The target is a putative toxin-antitoxin system toxin component of the PIN family, from Pseudomonadota.

Target sequence: MKAMLLDTNVLVAALSSARGASYALLQAVASARLRMVASPAVWLEYESVLKRDEIRALHGFSVDQVDAFLSALAVWVEPVILHYIWRPQLRDPGDEMVLEAAVNARVHALVTCNVRDFSMVAPRFSLAVKTPAQALAFLEDAL

Starting nanobody, numbered sequentially along the chain: EVQLVESGGGLVQAGGSLRLSCVASGIDISNKAMAWYRQPPGNERDWVATIARSTGKYADSVKGRFTVSRDNAKNTLYLQMNSLEPEDTATYYCWDFMLKIWGQGTLVTVSS

A model of the two together, with the target as the first chain:
Amino acid sequence: MKAMLLDTNVLVAALSSARGASYALLQAVASARLRMVASPAVWLEYESVLKRDEIRALHGFSVDQVDAFLSALAVWVEPVILHYIWRPQLRDPGDEMVLEAAVNARVHALVTCNVRDFSMVAPRFSLAVKTPAQALAFLEDAL
Amino acid sequence: EVQLVESGGGLVQAGGSLRLSCVASGIDISNKAMAWYRQPPGNERDWVATIARSTGKYADSVKGRFTVSRDNAKNTLYLQMNSLEPEDTATYYCWDFMLKIWGQGTLVTVSS
């Protein structure tokens, strides 16, 4: 079964619209058709970003509904244990945490709406970086 | 058309038990993240419990007393409420996280 790390922007997109690949990926996680991983640092970013006022305006959840959603997500998500730590490779510290978790978990893909943020560095770690649409197509391949 | 319909509320004495049902139509709720919320009179909705796959999570105020479950064959979410207290008096709603829809609610009144 394929394992992926979903960047926070994928979760925002999935919660903001019932259309599109981000929503379909999250449904695949919920129905155990896709393994989703996160480290503690990535998890804290999920919580922080999803609770921002401007982000809540996009997905429509109250802070309490975000907490309840994260409680459900914690059931689905597999924890990443960090064995490898390196010097920063990316400008954005948030992107660095996502890269770190994806490499340590040896995911089949890091999924993000901003592929460019990772495209120059990901090959150094043999890490596939996909948009939600690419990840959904990859998930639907026969295995 | 997707609908969630709650039932099973009523008047119960403190210490009693009730089982609430939430029947889904137009959507298959198997394995989905679903939740129970409650709205005490004159207050905002409070989270009660969430189920994801077969795992339940609970608010501290209801842990050990309430159990969330589902029957996939009946497309129904349940909330088993035991050791009810007057503070549990509220309208109870089921909620689908992915579609962001509520049921109509079912009233539970716990008398002392």

All structures and binding outcomes here are computed predictions, and none has been measured.

## Variant 1

Q: What does R53Y, in the binder's CDR2, do?

A: It ranks lower than the starting design, which remains the baseline. Arg53 hydrogen-bonds to the target backbone at Val29 and Ala30 and rests against Ala32 and Trp76. Tyrosine gives no reliable pose, perhaps because a rigid ring cannot follow arginine's flexible path.

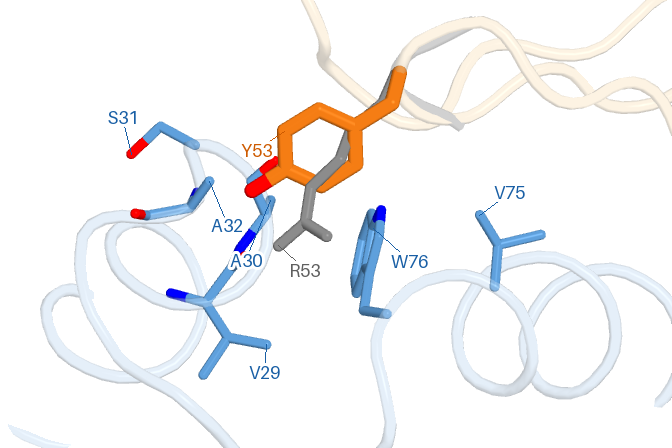
R53Y overlaid on the earlier pose near target Val29, Ala30 and Trp76, with the old side chain gray, the new one orange and target residues blue. The close-ups each come from a single predicted structure, whose polar contacts are dashed; some don't hold up in repeat predictions, and the text doesn't count them.

## Variant 2

Q: How does N31R in CDR1 fare?

A: It underperforms in silico. Asn31 only grazes target Ala30, Ser31 and Trp76, yet arginine leaves the pose uncertain. Those light contacts do not explain the loss.

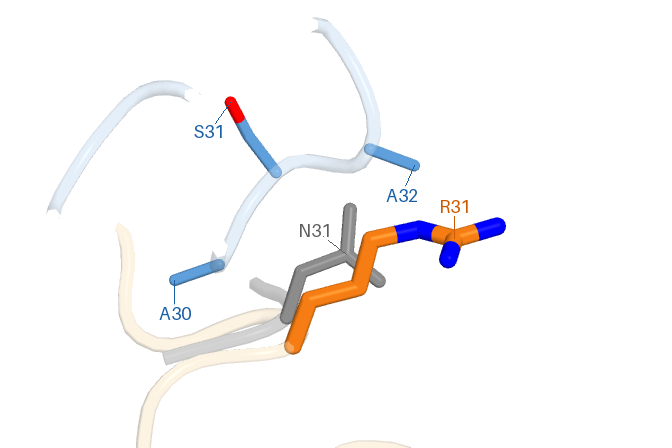
N31R beside target Ala30, Ser31 and Ala32.

## Variant 3

Q: What about R53W?

A: This variant ranks lower and has no dependable pose. Like tyrosine, tryptophan may be too broad and stiff to replace arginine's bonds to the target backbone.

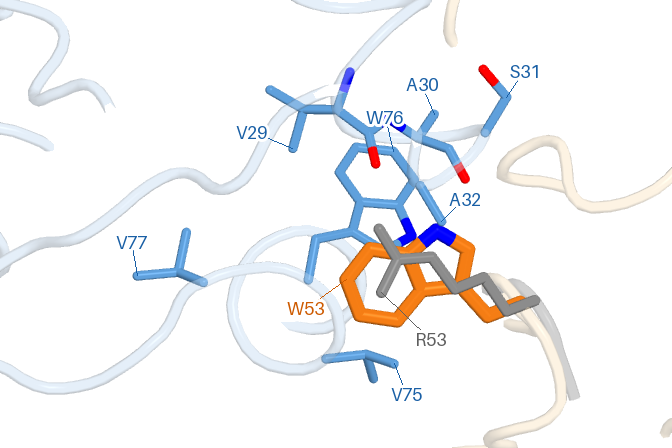
R53W overlaid on the earlier pose near target Val29, Ala30 and Trp76.

## Variant 4

Q: What happens when K57F in CDR2 joins L99V in CDR3?

A: The pair underperforms in silico. Lys57 lies against target Ser71 and Val75, while Leu99 just brushes Tyr23. With no trustworthy pose for the variant, neither mutation can be singled out.

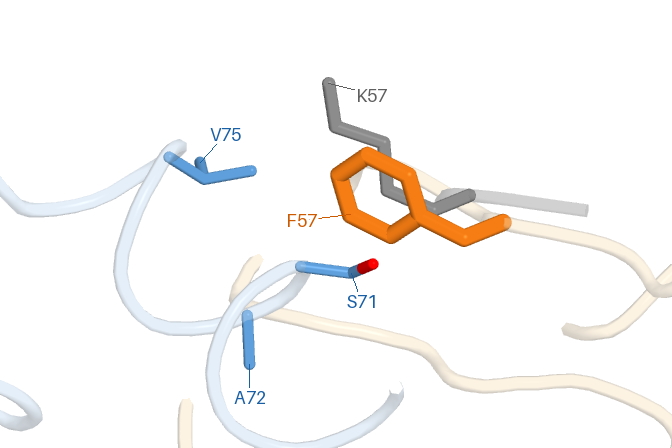
K57F near target Ser71, Ala72 and Val75.

## Variant 5

Q: How does A52I in CDR2 compare?

A: It ranks below the baseline. Ala52 nestles against Ala72, Val75 and Trp76 on a target helix. Isoleucine yields no settled pose, suggesting little room beyond alanine's methyl group.

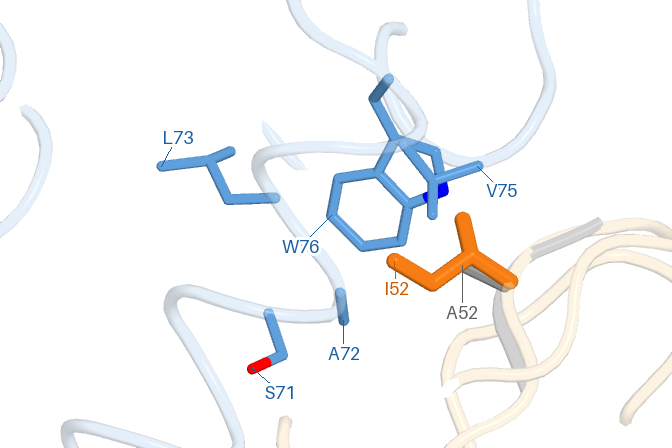
A52I overlaid on the earlier pose near target Ala72, Val75 and Trp76.

## Variant 6

Q: What comes of A33Y in CDR1 with M98W in CDR3?

A: Together they rank lower. Ala33 touches target Trp76, and Met98 meets Tyr23 and Leu26. The variant cannot be placed reliably; either new ring could crowd a surface that is already covered.

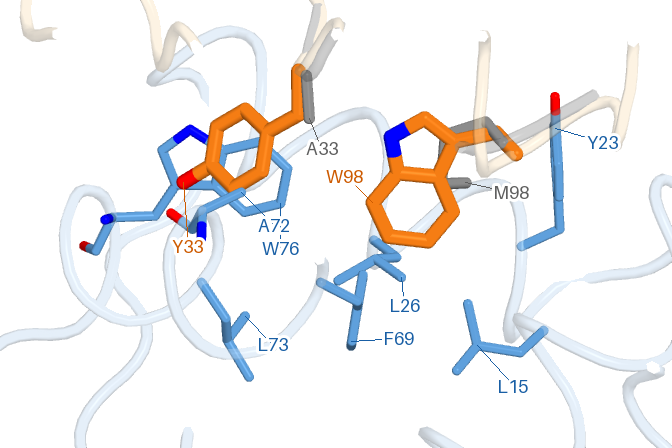
A33Y and M98W among target Tyr23, Leu26 and Trp76.

## Variant 7

Q: What do R53K and L99G do together?

A: They outperform the baseline in silico by a wide margin, and both are carried forward. Lys53 gives up arginine's backbone bonds and lies along target Val75 and Trp76. Gly99, like leucine, only skims Tyr23. Elsewhere, binder Lys57 gains hydrogen bonds to target Ser71, including its backbone.

Arginine's bonds therefore appear dispensable. Lysine's slim hydrocarbon stem may suit this nonpolar patch, and glycine may relax CDR3, but their contributions cannot be separated.

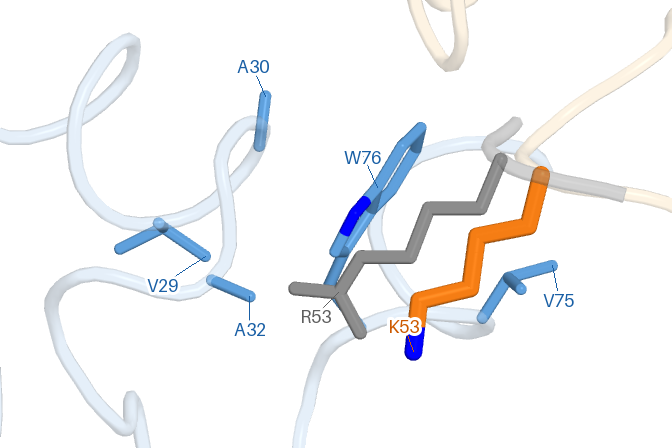
R53K near target Val29, Ala30, Val75 and Trp76.

## Variant 8

Q: Where does F97I in CDR3 land?

A: It ranks lower than the new baseline. Isoleucine keeps phenylalanine's contacts with target Ala68 and Phe69, and binder Tyr37 even gains a hydrogen bond to target Asp64. The contacts alone do not account for the drop, though a flat ring may cover this surface better.

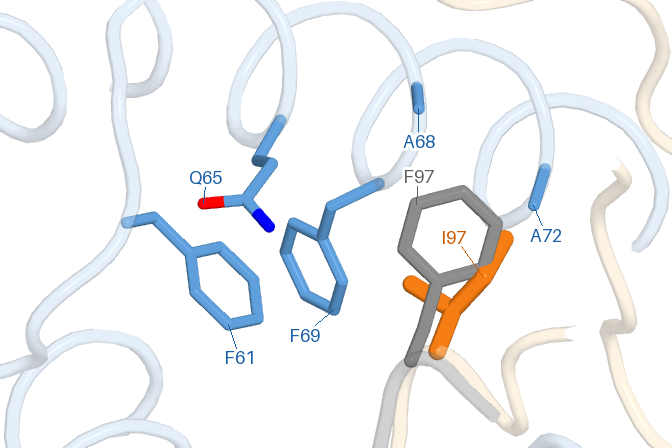
F97I among target Phe61, Ala68 and Phe69.

## Variant 9

Q: What is the effect of T55I in CDR2?

A: It ranks higher and joins the baseline. Both threonine and isoleucine rest on target Val75. Replacing a hydroxyl with hydrocarbon probably gives that valine a better-matched, nonpolar partner.

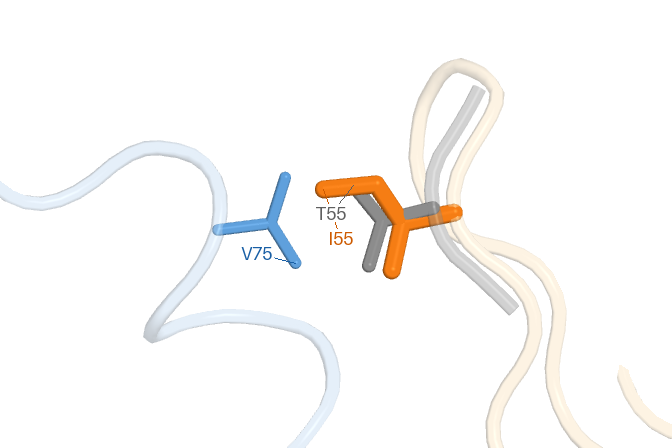
T55I beside target Val75.

## Variant 10

Q: And K57Q?

A: The variant outperforms in silico and becomes the baseline. Lys57 hydrogen-bonds to both the side chain and backbone of target Ser71. Gln57 stays against Ser71 but bonds to the backbone of Ser71 and Ala72. A neutral amide may satisfy these groups without the cost of partly burying a charge.

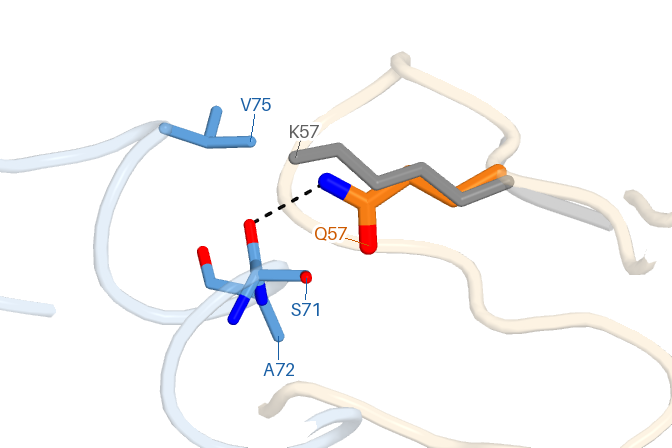
K57Q near target Ser71, Ala72 and Val75.

## Variant 11

Q: How do I27V and K32F, both in CDR1, perform?

A: They rank about level with the baseline and are not kept. Neither residue at binder position 27 holds a lasting target contact. Lys32 grazes target Tyr23 and Trp76, whereas Phe32 presses against Ala30, Phe69, Ala72, Leu73 and Trp76. Binder Trp95 also reaches target Gln65, but Ala33 loses target Trp76 and Met98 loses target Phe69. The gains and losses may cancel.

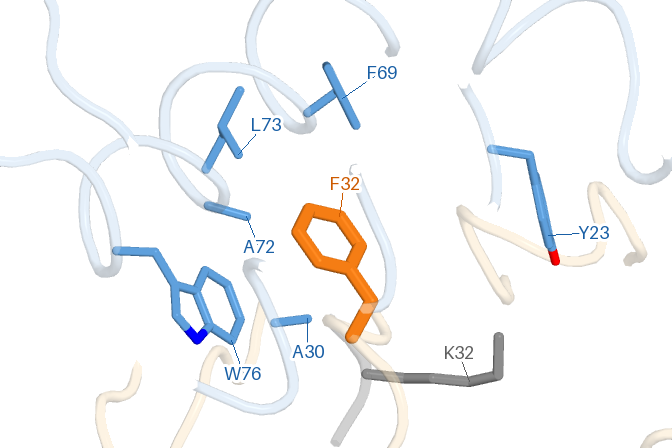
K32F among target Ala30, Phe69, Leu73 and Trp76.

## Variant 12

Q: What does K32F do alone?

A: Again the ranking is essentially unchanged, and the baseline stands. The same contacts appear and disappear, so I27V seems to matter little. Phe32 apparently takes over target surface that other binder residues were already using.

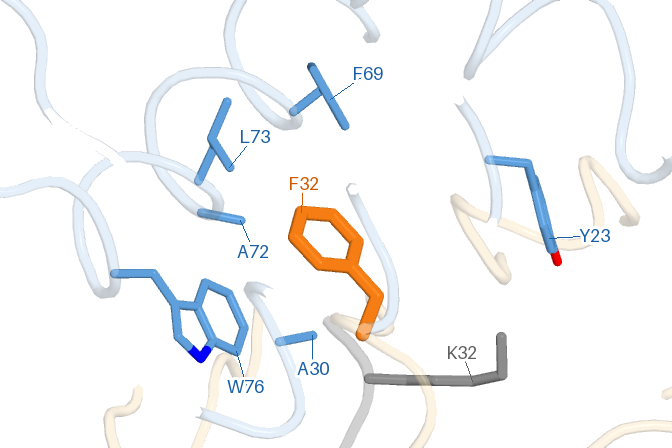
K32F as a single mutation, near target Ala30, Phe69, Leu73 and Trp76.

## Variant 13

Q: What follows from F97V?

A: It ranks far lower. In the current baseline Phe97 spans target Phe61, Ala68 and Phe69, while valine reaches only Phe69. Binder Trp95 picks up target Gln65, but framework residues Tyr37 and Trp47 lose their contacts with Gln65 and Ala68, respectively. Together with F97I, this suggests the ring fills a space that smaller, branched side chains cannot.

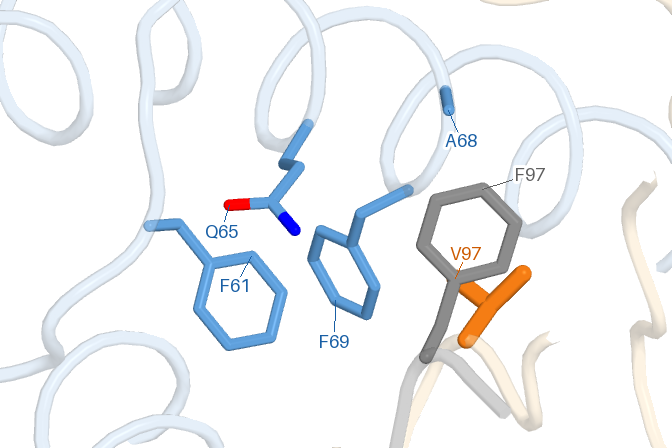
F97V among target Phe61, Ala68 and Phe69.

## Variant 14

Q: What if A52G is combined with K53N?

A: The combination underperforms heavily in silico. Ala52's contact with target Ala72 disappears, as do those of Ala52 and Lys53 with Val75 and Trp76. Gly52 merely brushes target Ala30 and Ser31, and Asn53 only Ser31. Binder Ile55 also leaves target Val75, and Tyr37 leaves Gln65. CDR2 seems to slip off its helix, though either mutation could be responsible.

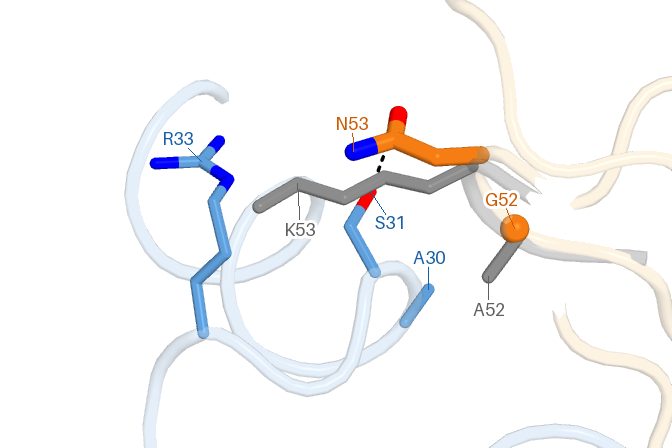
A52G and K53N near target Ala30, Ser31 and Arg33, with the old binder overlaid on the new pose.

## Variant 15

Q: What does A52W do?

A: It ranks far below the baseline and gives no credible pose. As with isoleucine, the likely reason is crowding where alanine fits against target Ala72, Val75 and Trp76.

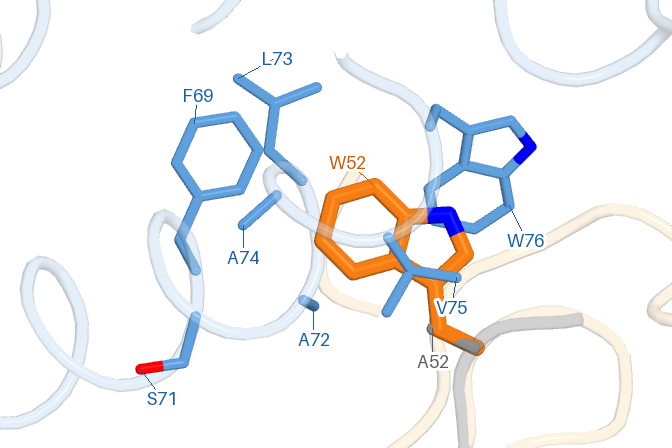
A52W overlaid on the earlier pose near target Ala72, Val75 and Trp76.

## What the target wants

The best design is variant 10, carrying R53K, T55I, K57Q and L99G. It ranks far higher than the start, and its interface is predicted with confidence.

Final sequence: EVQLVESGGGLVQAGGSLRLSCVASGIDISNKAMAWYRQPPGNERDWVATIAKSIGQYADSVKGRFTVSRDNAKNTLYLQMNSLEPEDTATYYCWDFMGKIWGQGTLVTVSS

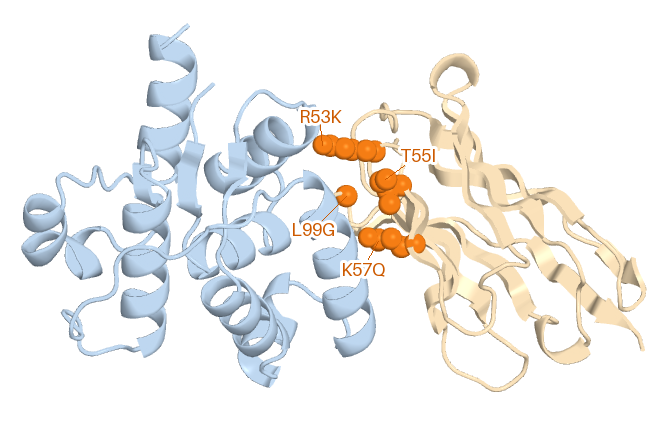
The final complex, with the target pale blue, the binder pale orange and side chains that differ from the start as orange spheres.

The predictions favor a close, largely nonpolar fit along the target helix bearing Ala68 to Trp76. In the binder's CDR2, that means small Ala52 against target Ala72, Val75 and Trp76, hydrophobic Ile55 on Val75, and Gln57's amide bonding to the helix backbone. Slender Lys53 lies along the same patch, although its benefit is seen only together with Gly99.

In CDR3, the predictions favor aromatic Phe97 against target Phe61, Ala68 and Phe69. Around it, binder Trp95 meets target Phe61, Met98 covers Tyr23, Leu26 and Phe69, and Lys100 bonds to the backbone of Leu15 and His59. Binder Asn31, Ala33, Tyr37 and Trp47 complete the modelled interface, though most of these supporting positions are untested individually.

On the binder, the predictions argue against bulk at 52, aromatic rings at 53, arginine at 31, smaller branched residues at 97, and shrinking 52 and 53 together. The pairs A33Y with M98W and K57F with L99V are also disfavored. Extra contacts, like those of Phe32, bring no predicted gain here when they displace existing ones.